The target is a condensation domain-containing protein from Xenorhabdus griffiniae.

Target sequence: MKYTLQMINQVELFSHKEEKSSSLEDRKLNDQQKSLWLYSKMHPHSDAMNIANLFEINSCITGTDIKKNLQDWIKRYPILNCRIKEFTQQLFWQPDQSDIDIIIYPRASKAVAIGRMKNILLEPISIEGKLSKCVLHEIDNGWLIGFSIHHAVIDGIHFSSMIETFRDNFHP

Starting minibinder: MTPEEREERREQLKLLENVAEIFAADQRDSFRRYRENYARSNGGDPPPEDVEEYRKESKAWLRRRRAELEEVIRELEEEDR

Predicted structure:
């Protein structure tokens, strides 16, 4: 239930204005993000912090095109490709040196693919490493797209807006 | 234990207490989204028996998370001794 295909935190509509900041103060975790970080630090084997979503795309789209669309969508939300670093007893978002992982699985039945993706998306996310992952799985009549994001990245403020732009990206 | 360490411990306890509220809010949002997604796909509300099962699972999930959180809080409080 906590990580079912139907679990999505509701958030307010996201602004499309470009918000770029390189200052250390602007990259500081807020109190809610710190709370989620601390819990994850003390409970590294718990999947309580995983925010997982799974989508079905019924289309002839190629794997190359779907990966490209997903990469473009991810770029709209730079925090998805950030790590948390501790500096002088404070916590900051730091852009990751490498891109977010996108794992691609070959065609299988929808039931097999859902089972496999559910297991992958619910693997506890280490607070010491990458905080987001995406999984693509080909099925008989299209694709499954899943992502698993650490709660501190989302914190709920902009998540529903993120999901709406994701749906728009695959439903013109 | 130094006064600085004791103050940091108190801040950590405040942060961890906040997590309980976050878990509860997550389950309320999850239930709301479950109903919205059902309505989008099928029209109307989910069958009462499905709603009851959903709520039972949500309560069990919260119970487990709160027990884990209480254990962590207890460990931090014992370090004060």
């Amino acid at each position: 239930m906590k990580y079912t295909l139907q679990m999505i935190n509701q958030v307010e509509l996201f602004s499309h204005k470009e918000e770029k900041s390189s200052s250390l103060e602007d990259r500081k975790l807020n109190d809610q993000q710190k709370s989620l970080w601390l819990y994850s630090k003390m409970h590294p084997h718990s999947d309580a912090m995983n925010i997982a979503n799974l989508f079905e795309i019924n289309s002839c789209i190629t794997g190359t095109d779907i990966k490209k669309n997903l990469q473009d969508w991810i770029k709209r939300y730079p925090i998805l490709n950030c790590r948390i670093k501790e500096f002088t007893q404070q916590l900051f978002w730091q852009p990751d040196q490498s891109d977010i992982d996108i794992i691609i699985y070959p065609r299988a039945s929808k039931a097999v693919a859902i089972g496999r993706m559910k297991n992958i998306l619910l693997e506890p996310i280490s607070i010491e490493g990458k905080l987001s992952k995406c999984v693509l799985h080909e099925i008989d009549n299209g694709w499954l797209i899943g992502f698993s994001i650490h709660h501190a990245v989302i914190d709920g403020i902009h998540f529903s807006s993120m999901i709406e732009t994701f749906r728009d990206n695959f439903h013109p | 234990m130094t006064p600085e360490e004791r103050e940091e411990r108190r801040e950590q306890l405040k942060l961890l207490e906040n997590v309980a509220e976050i878990f509860a809010a997550d389950q309320r949002d999850s239930f709301r989204r479950y109903r919205e997604n059902y309505a989008r796909s099928n029209g109307g509300d989910p069958p009462p028996e499905d709603v009851e099962e959903y709520r039972k699972e949500s309560k069990a999930w919260l119970r487990r998370r709160r027990a884990e959180l209480e254990e962590v809080i207890r460990e931090l409080e014992e370090e004060d001794r």

All structures and binding effects described here were predicted by computation, and none was measured in an experiment.

Round 1 tried Val19Thr in the binder's first helix, where valine rested against the target's Ser35 and Tyr39. The substitution was expected to reduce affinity, so the starting design remained the current lead. Threonine hydrogen-bonded to Ser35 and still met Tyr39, but the binder shifted and its Leu16 lost that tyrosine. The two side chains are similar in size, so the new bond probably did not repay the cost of putting a hydroxyl in a nonpolar contact.

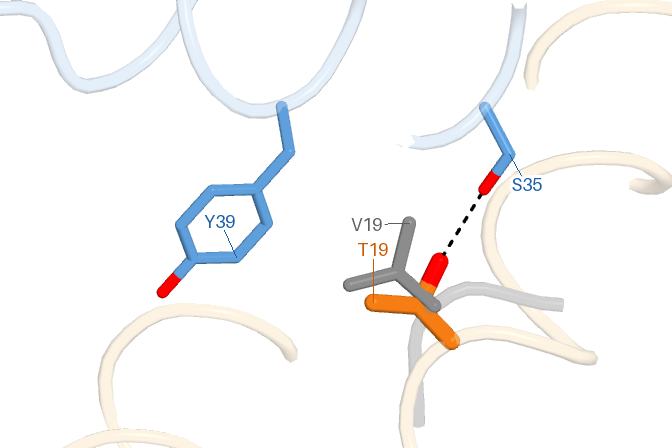
Val19Thr beside Ser35 and Tyr39, with the old side chain in gray, the new one in orange and target residues in blue. Dashes in these pictures mark polar contacts in a single prediction; a bond that most other predictions lack is treated as absent in the text.

Round 2 combined Val19Ser, Arg33Asn and Leu76Glu. Besides the valine, these replaced a first-helix arginine that grazed the target's Gln6 and Ser160, and a second-helix leucine lying against its Met42. Predicted affinity fell sharply. The binder moved, Ser19 and Glu76 only brushed their predecessors' partners, and Asn33 just reached the target's Met7. Losing hydrophobic contact on both helices was a likely cause.

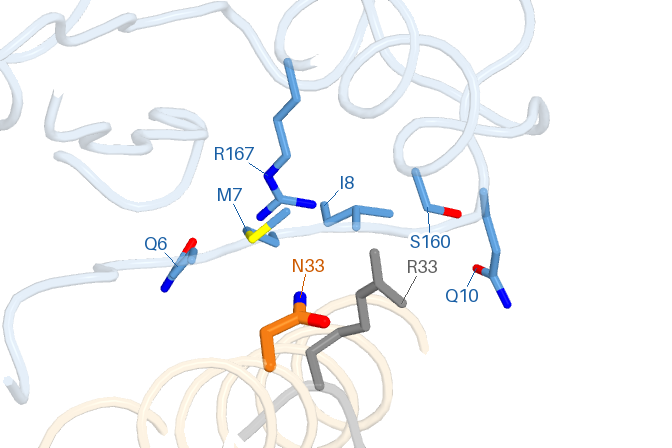
Arg33Asn with the target's Gln6, Met7, Ile8, Gln10, Ser160 and Arg167.

Val19Glu, Arg32Lys and Leu76Asn followed in round 3, again replacing the side chains facing the target's Ser35, Tyr39 and Met42, along with a first-helix arginine that had no lasting partner. A large reduction in affinity was expected. The variant could not be placed reliably on the target, leaving no contacts to interpret, though a charge at binder position 19 would plausibly be hard to bury.

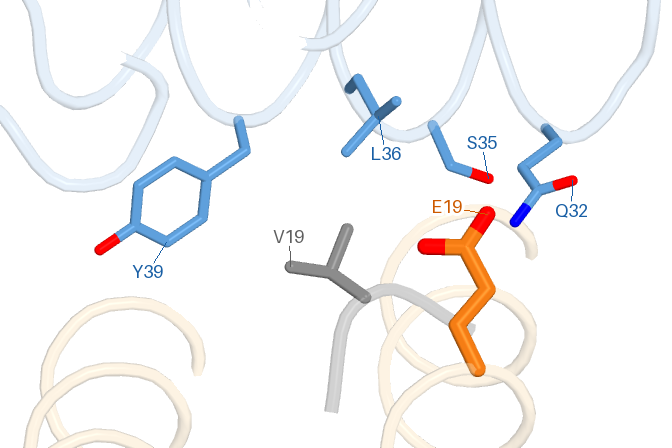
Val19Glu, overlaid on the earlier design's pose, with the target's Gln32, Ser35, Leu36 and Tyr39.

Round 4 made Glu57His, Leu69Gln and Leu76Ala in the second helix. The glutamate skimmed the target's Met1, while the leucines met Tyr39 and Met42, respectively. Together the substitutions were expected to reduce affinity. In the shifted complex, Gln69 hardly reached Tyr39, and neither His57 nor Ala76 held a contact. The helix probably missed the nonpolar bulk of its leucines.

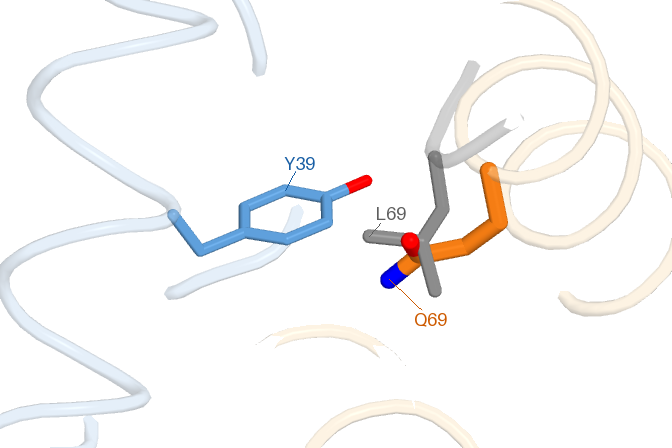
Leu69Gln beside the target's Tyr39.

Round 5 tested Leu76Trp alone, replacing the leucine against the target's Met42. This was expected to enhance affinity, and the variant became the current lead. Tryptophan kept the contact, and its broad ring likely gave the flexible methionine more surface to rest on. The binder also resettled: its Leu16 traded Tyr39 for Met42, its Glu68 drew against Tyr39, and its Leu69 and Val72 left Tyr39 and His43, respectively. Some of the benefit may have come from that rearrangement.

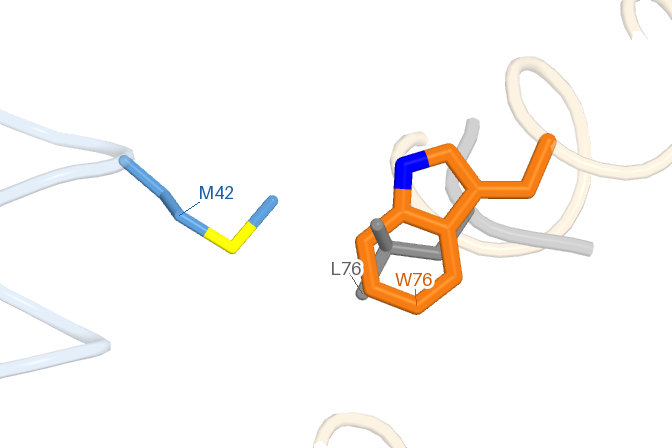
Leu76Trp beside the target's Met42.

On that background, round 6 introduced Leu16Ile, Ala25Gln and Asp29His in the first helix. The leucine touched the target's Leu38 and Met42, the aspartate lay against Gln10, and the alanine grazed that same glutamine. Affinity was predicted to drop. Ile16 kept both partners, but Gln25 had none and His29 only skimmed the target's Ile8. The binder's Asn18 also lost a hydrogen bond to Ser35, and its Leu69 replaced Glu68 in packing against Tyr39. No single substitution could be blamed.

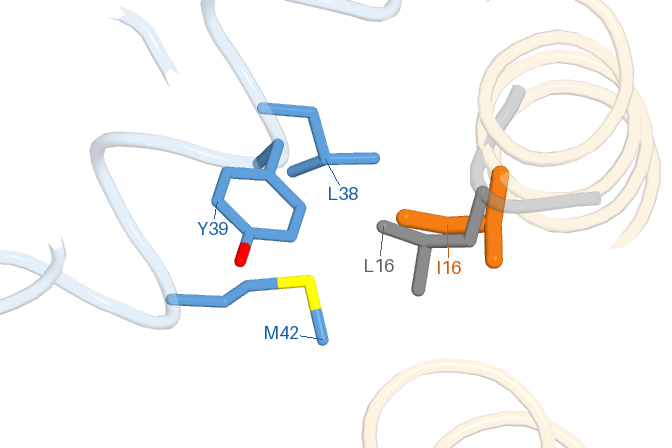
Leu16Ile with the target's Leu38, Tyr39 and Met42.

Phe23Ile, in round 7, replaced a first-helix ring nestled among the target's Tyr39, Ala48 and Met49. The expected loss of affinity was large. Isoleucine retained only Met49, and the binder shifted, picking up contacts elsewhere that included a hydrogen bond from its Arg33 to the target's Ser160. Hydrophobicity alone was apparently not enough here, since a shorter, branched side chain could not span the patch as the flat ring had.

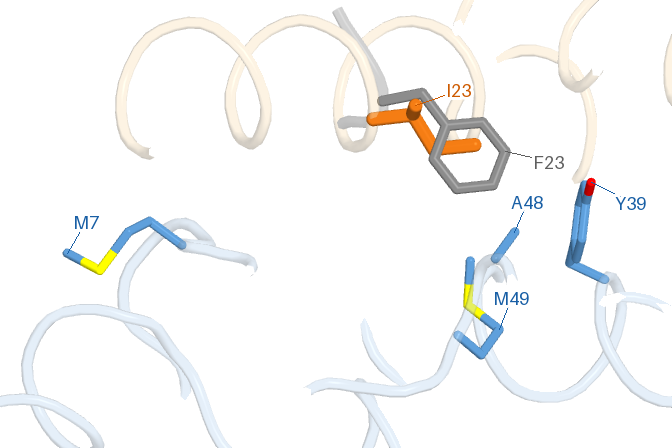
Phe23Ile with the target's Met7, Tyr39, Ala48 and Met49.

Round 8 brought together Asp26Glu, Arg33Ser and Lys56Arg. In the first helix, the aspartate hydrogen-bonded to the target's His151 and the arginine brushed Ile8 and Asn9, while the second-helix lysine had no regular partner. This set was expected to reduce affinity substantially. Glu26 kept the bond and leaned against His151, and neither Ser33 nor Arg56 engaged the target. The binder moved and its Glu68 lost its packing against Tyr39. The longer acid may have nudged the helix, but the contacts did not explain so large a loss.

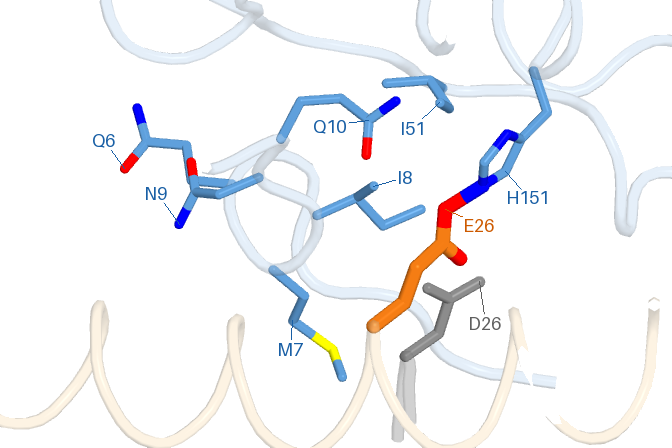
Asp26Glu with the target's His151, Ile51 and the stretch from Gln6 to Gln10.

Round 9 made only Val72Ala, at a second-helix position against the target's Met42. Weaker binding was predicted. Alanine scarcely reached the methionine, the binder shifted, and its Glu68 again fit less closely against Tyr39. A lone methyl group was probably too small for the space.

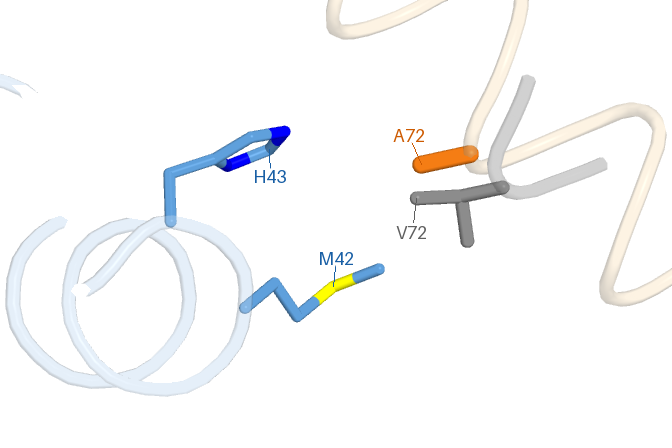
Val72Ala with the target's Met42 and His43.

In round 10, Glu68Gln altered a second-helix residue that hydrogen-bonded to the target's Tyr39 and lay against both Tyr39 and His43. Modest as the change looked, it was expected to reduce affinity greatly. Glutamine kept the hydrogen bond but lost the close packing as the binder moved, while the binder's Arg65 gained a salt bridge to Asp47 and its Leu69 regained Tyr39. The negative charge likely mattered, as a carboxylate accepts hydrogen bonds more strongly than an amide and can interact favorably with histidine.

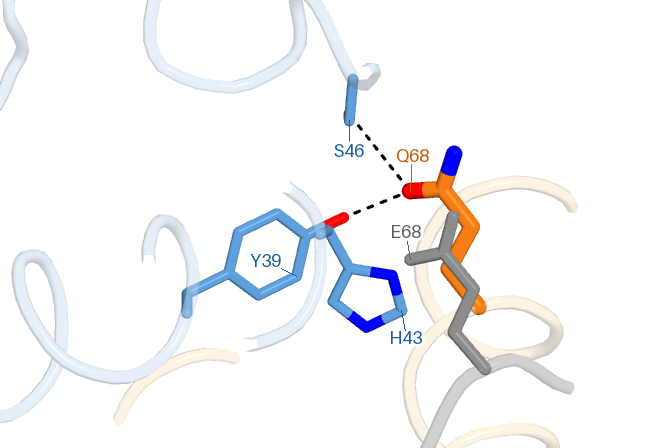
Glu68Gln with the target's Tyr39, His43 and Ser46.

Round 11 combined Asn18His, Asp29Lys and Val72Lys. The first-helix asparagine hydrogen-bonded to the target's Gln32 and Ser35, the aspartate met Gln10, and the valine met Met42. The result was an expected reduction in affinity. In the shifted complex, His18 only grazed its former partners and Lys29 had none, although Lys72 still lay against Met42. The loss of the asparagine's hydrogen bonds was one plausible contributor.

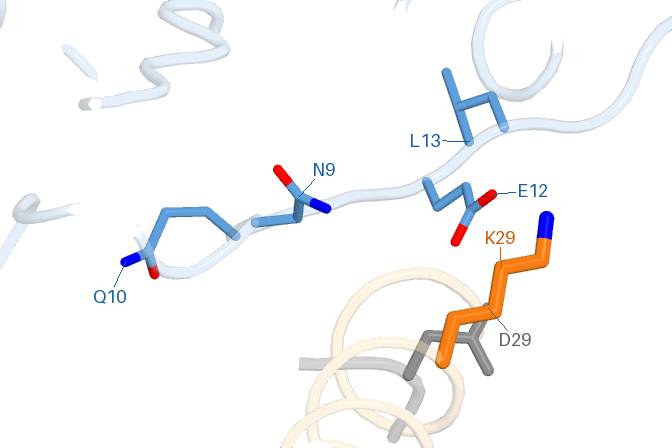
Asp29Lys with the target's Asn9, Gln10, Glu12 and Leu13.

Round 12 tried Lys14Arg, Arg33Gly and Ser41Asp, all in the first helix. Of the old residues, only the arginine touched the target with any regularity, and then lightly, at Ile8 and Asn9. The combination was expected to enhance affinity and took over as the current lead. Arg14 formed a salt bridge with the target's Asp31, while Gly33 and Asp41 made no persistent contact. Arginine's broad charged tip pairs well with a carboxylate, making the bridge a likely contributor, though it was never tested alone. The gain came despite the binder's Glu11 now lying near the like-charged Asp31.

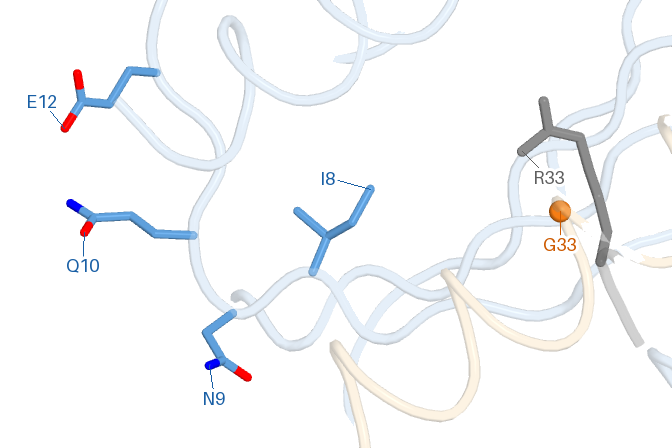
Arg33Gly with the target's Ile8, Asn9, Gln10 and Glu12.

Asp29Ala, in round 13, changed a first-helix residue that no longer had a consistent partner on the target. It was expected to leave affinity essentially unchanged, and it was not kept. Alanine made no contact either, suggesting that this position contributed little in the current lead.

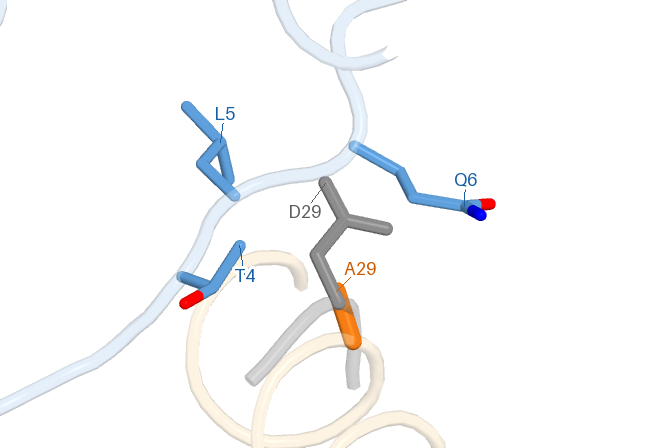
Asp29Ala with the target's Thr4, Leu5 and Gln6.

Round 14 made Leu15Lys. This first-helix leucine sat against the target's Ser35 and Leu38, with a backbone-mediated hydrogen bond to Ser35. Predicted affinity declined. Lysine still met both residues, but that bond disappeared as the binder shifted. So did the links from the binder's Arg14 to Asp31 and its Asn18 to Ser35, despite new packing elsewhere. Leucine's compact nonpolar shape probably held this stretch in place for its neighbors.

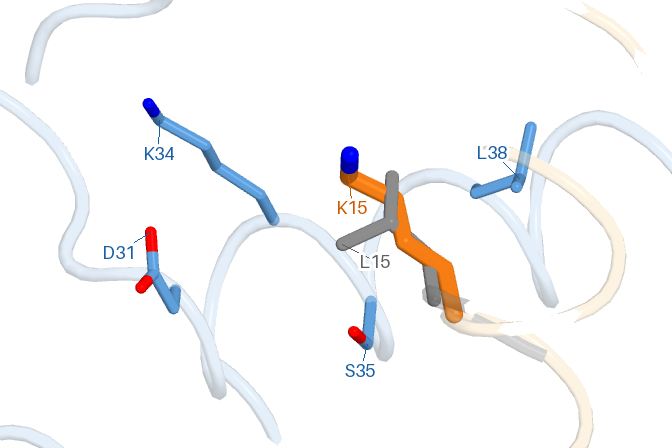
Leu15Lys with the target's Asp31, Lys34, Ser35 and Leu38.

Round 15 applied Val72Ala to the current lead, in which the valine still met the target's Met42. As before, it was expected to reduce affinity. Alanine made only glancing contact, and this time the binder stayed in place, which pointed more directly to lost packing as the cause.

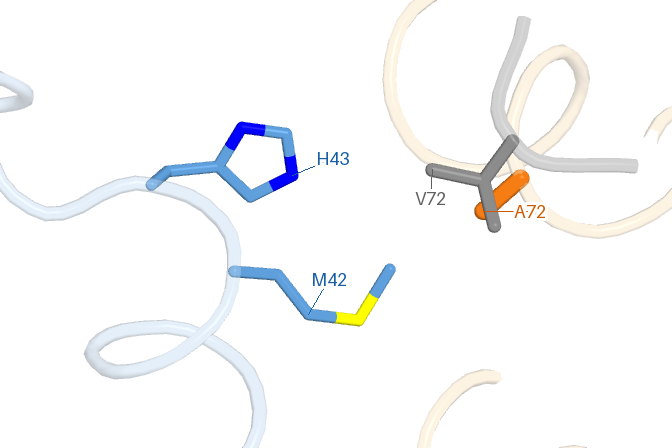
Val72Ala beside the target's Met42 and His43.

The best design overall came from round 12. It carried Lys14Arg, Arg33Gly, Ser41Asp and Leu76Trp, had a confidently modelled interface, and was predicted to bind far better than the starting design.

Final sequence: MTPEEREERREQLRLLENVAEIFAADQRDSFRGYRENYARDNGGDPPPEDVEEYRKESKAWLRRRRAELEEVIREWEEEDR

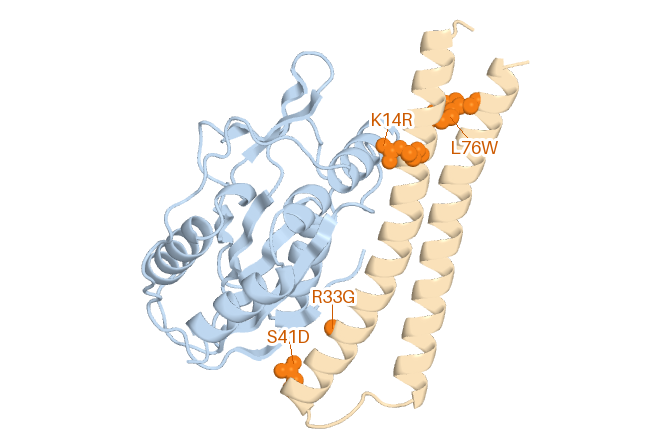
The final complex, with the target in pale blue, the binder in pale orange and side chains that differ from the start as orange spheres.

For this target, the predictions favor nonpolar cover along the helix bearing Ser35, Leu38, Tyr39 and Met42. On the binder, that means leucine at 15, valine at 19, an aromatic ring at 23 spanning Tyr39, Ala48 and Met49, and valine at 72 with tryptophan at 76 against Met42. The binder's Leu16 and Ile22 add further packing, although neither was varied alone.

Among polar contacts, the clearest predicted preference is for glutamate at binder position 68, beside the target's Tyr39 and His43. With less certainty, the predictions favor the binder's Arg14 paired with Asp31, Asn18 bonded to Ser35, and Asp26 bonded to His151, while position 29 appears to tolerate alanine. They argue against polar side chains at 15 or 19, smaller ones at 23 or 72, and a neutral amide at 68, even when the change offers a new hydrogen bond or salt bridge.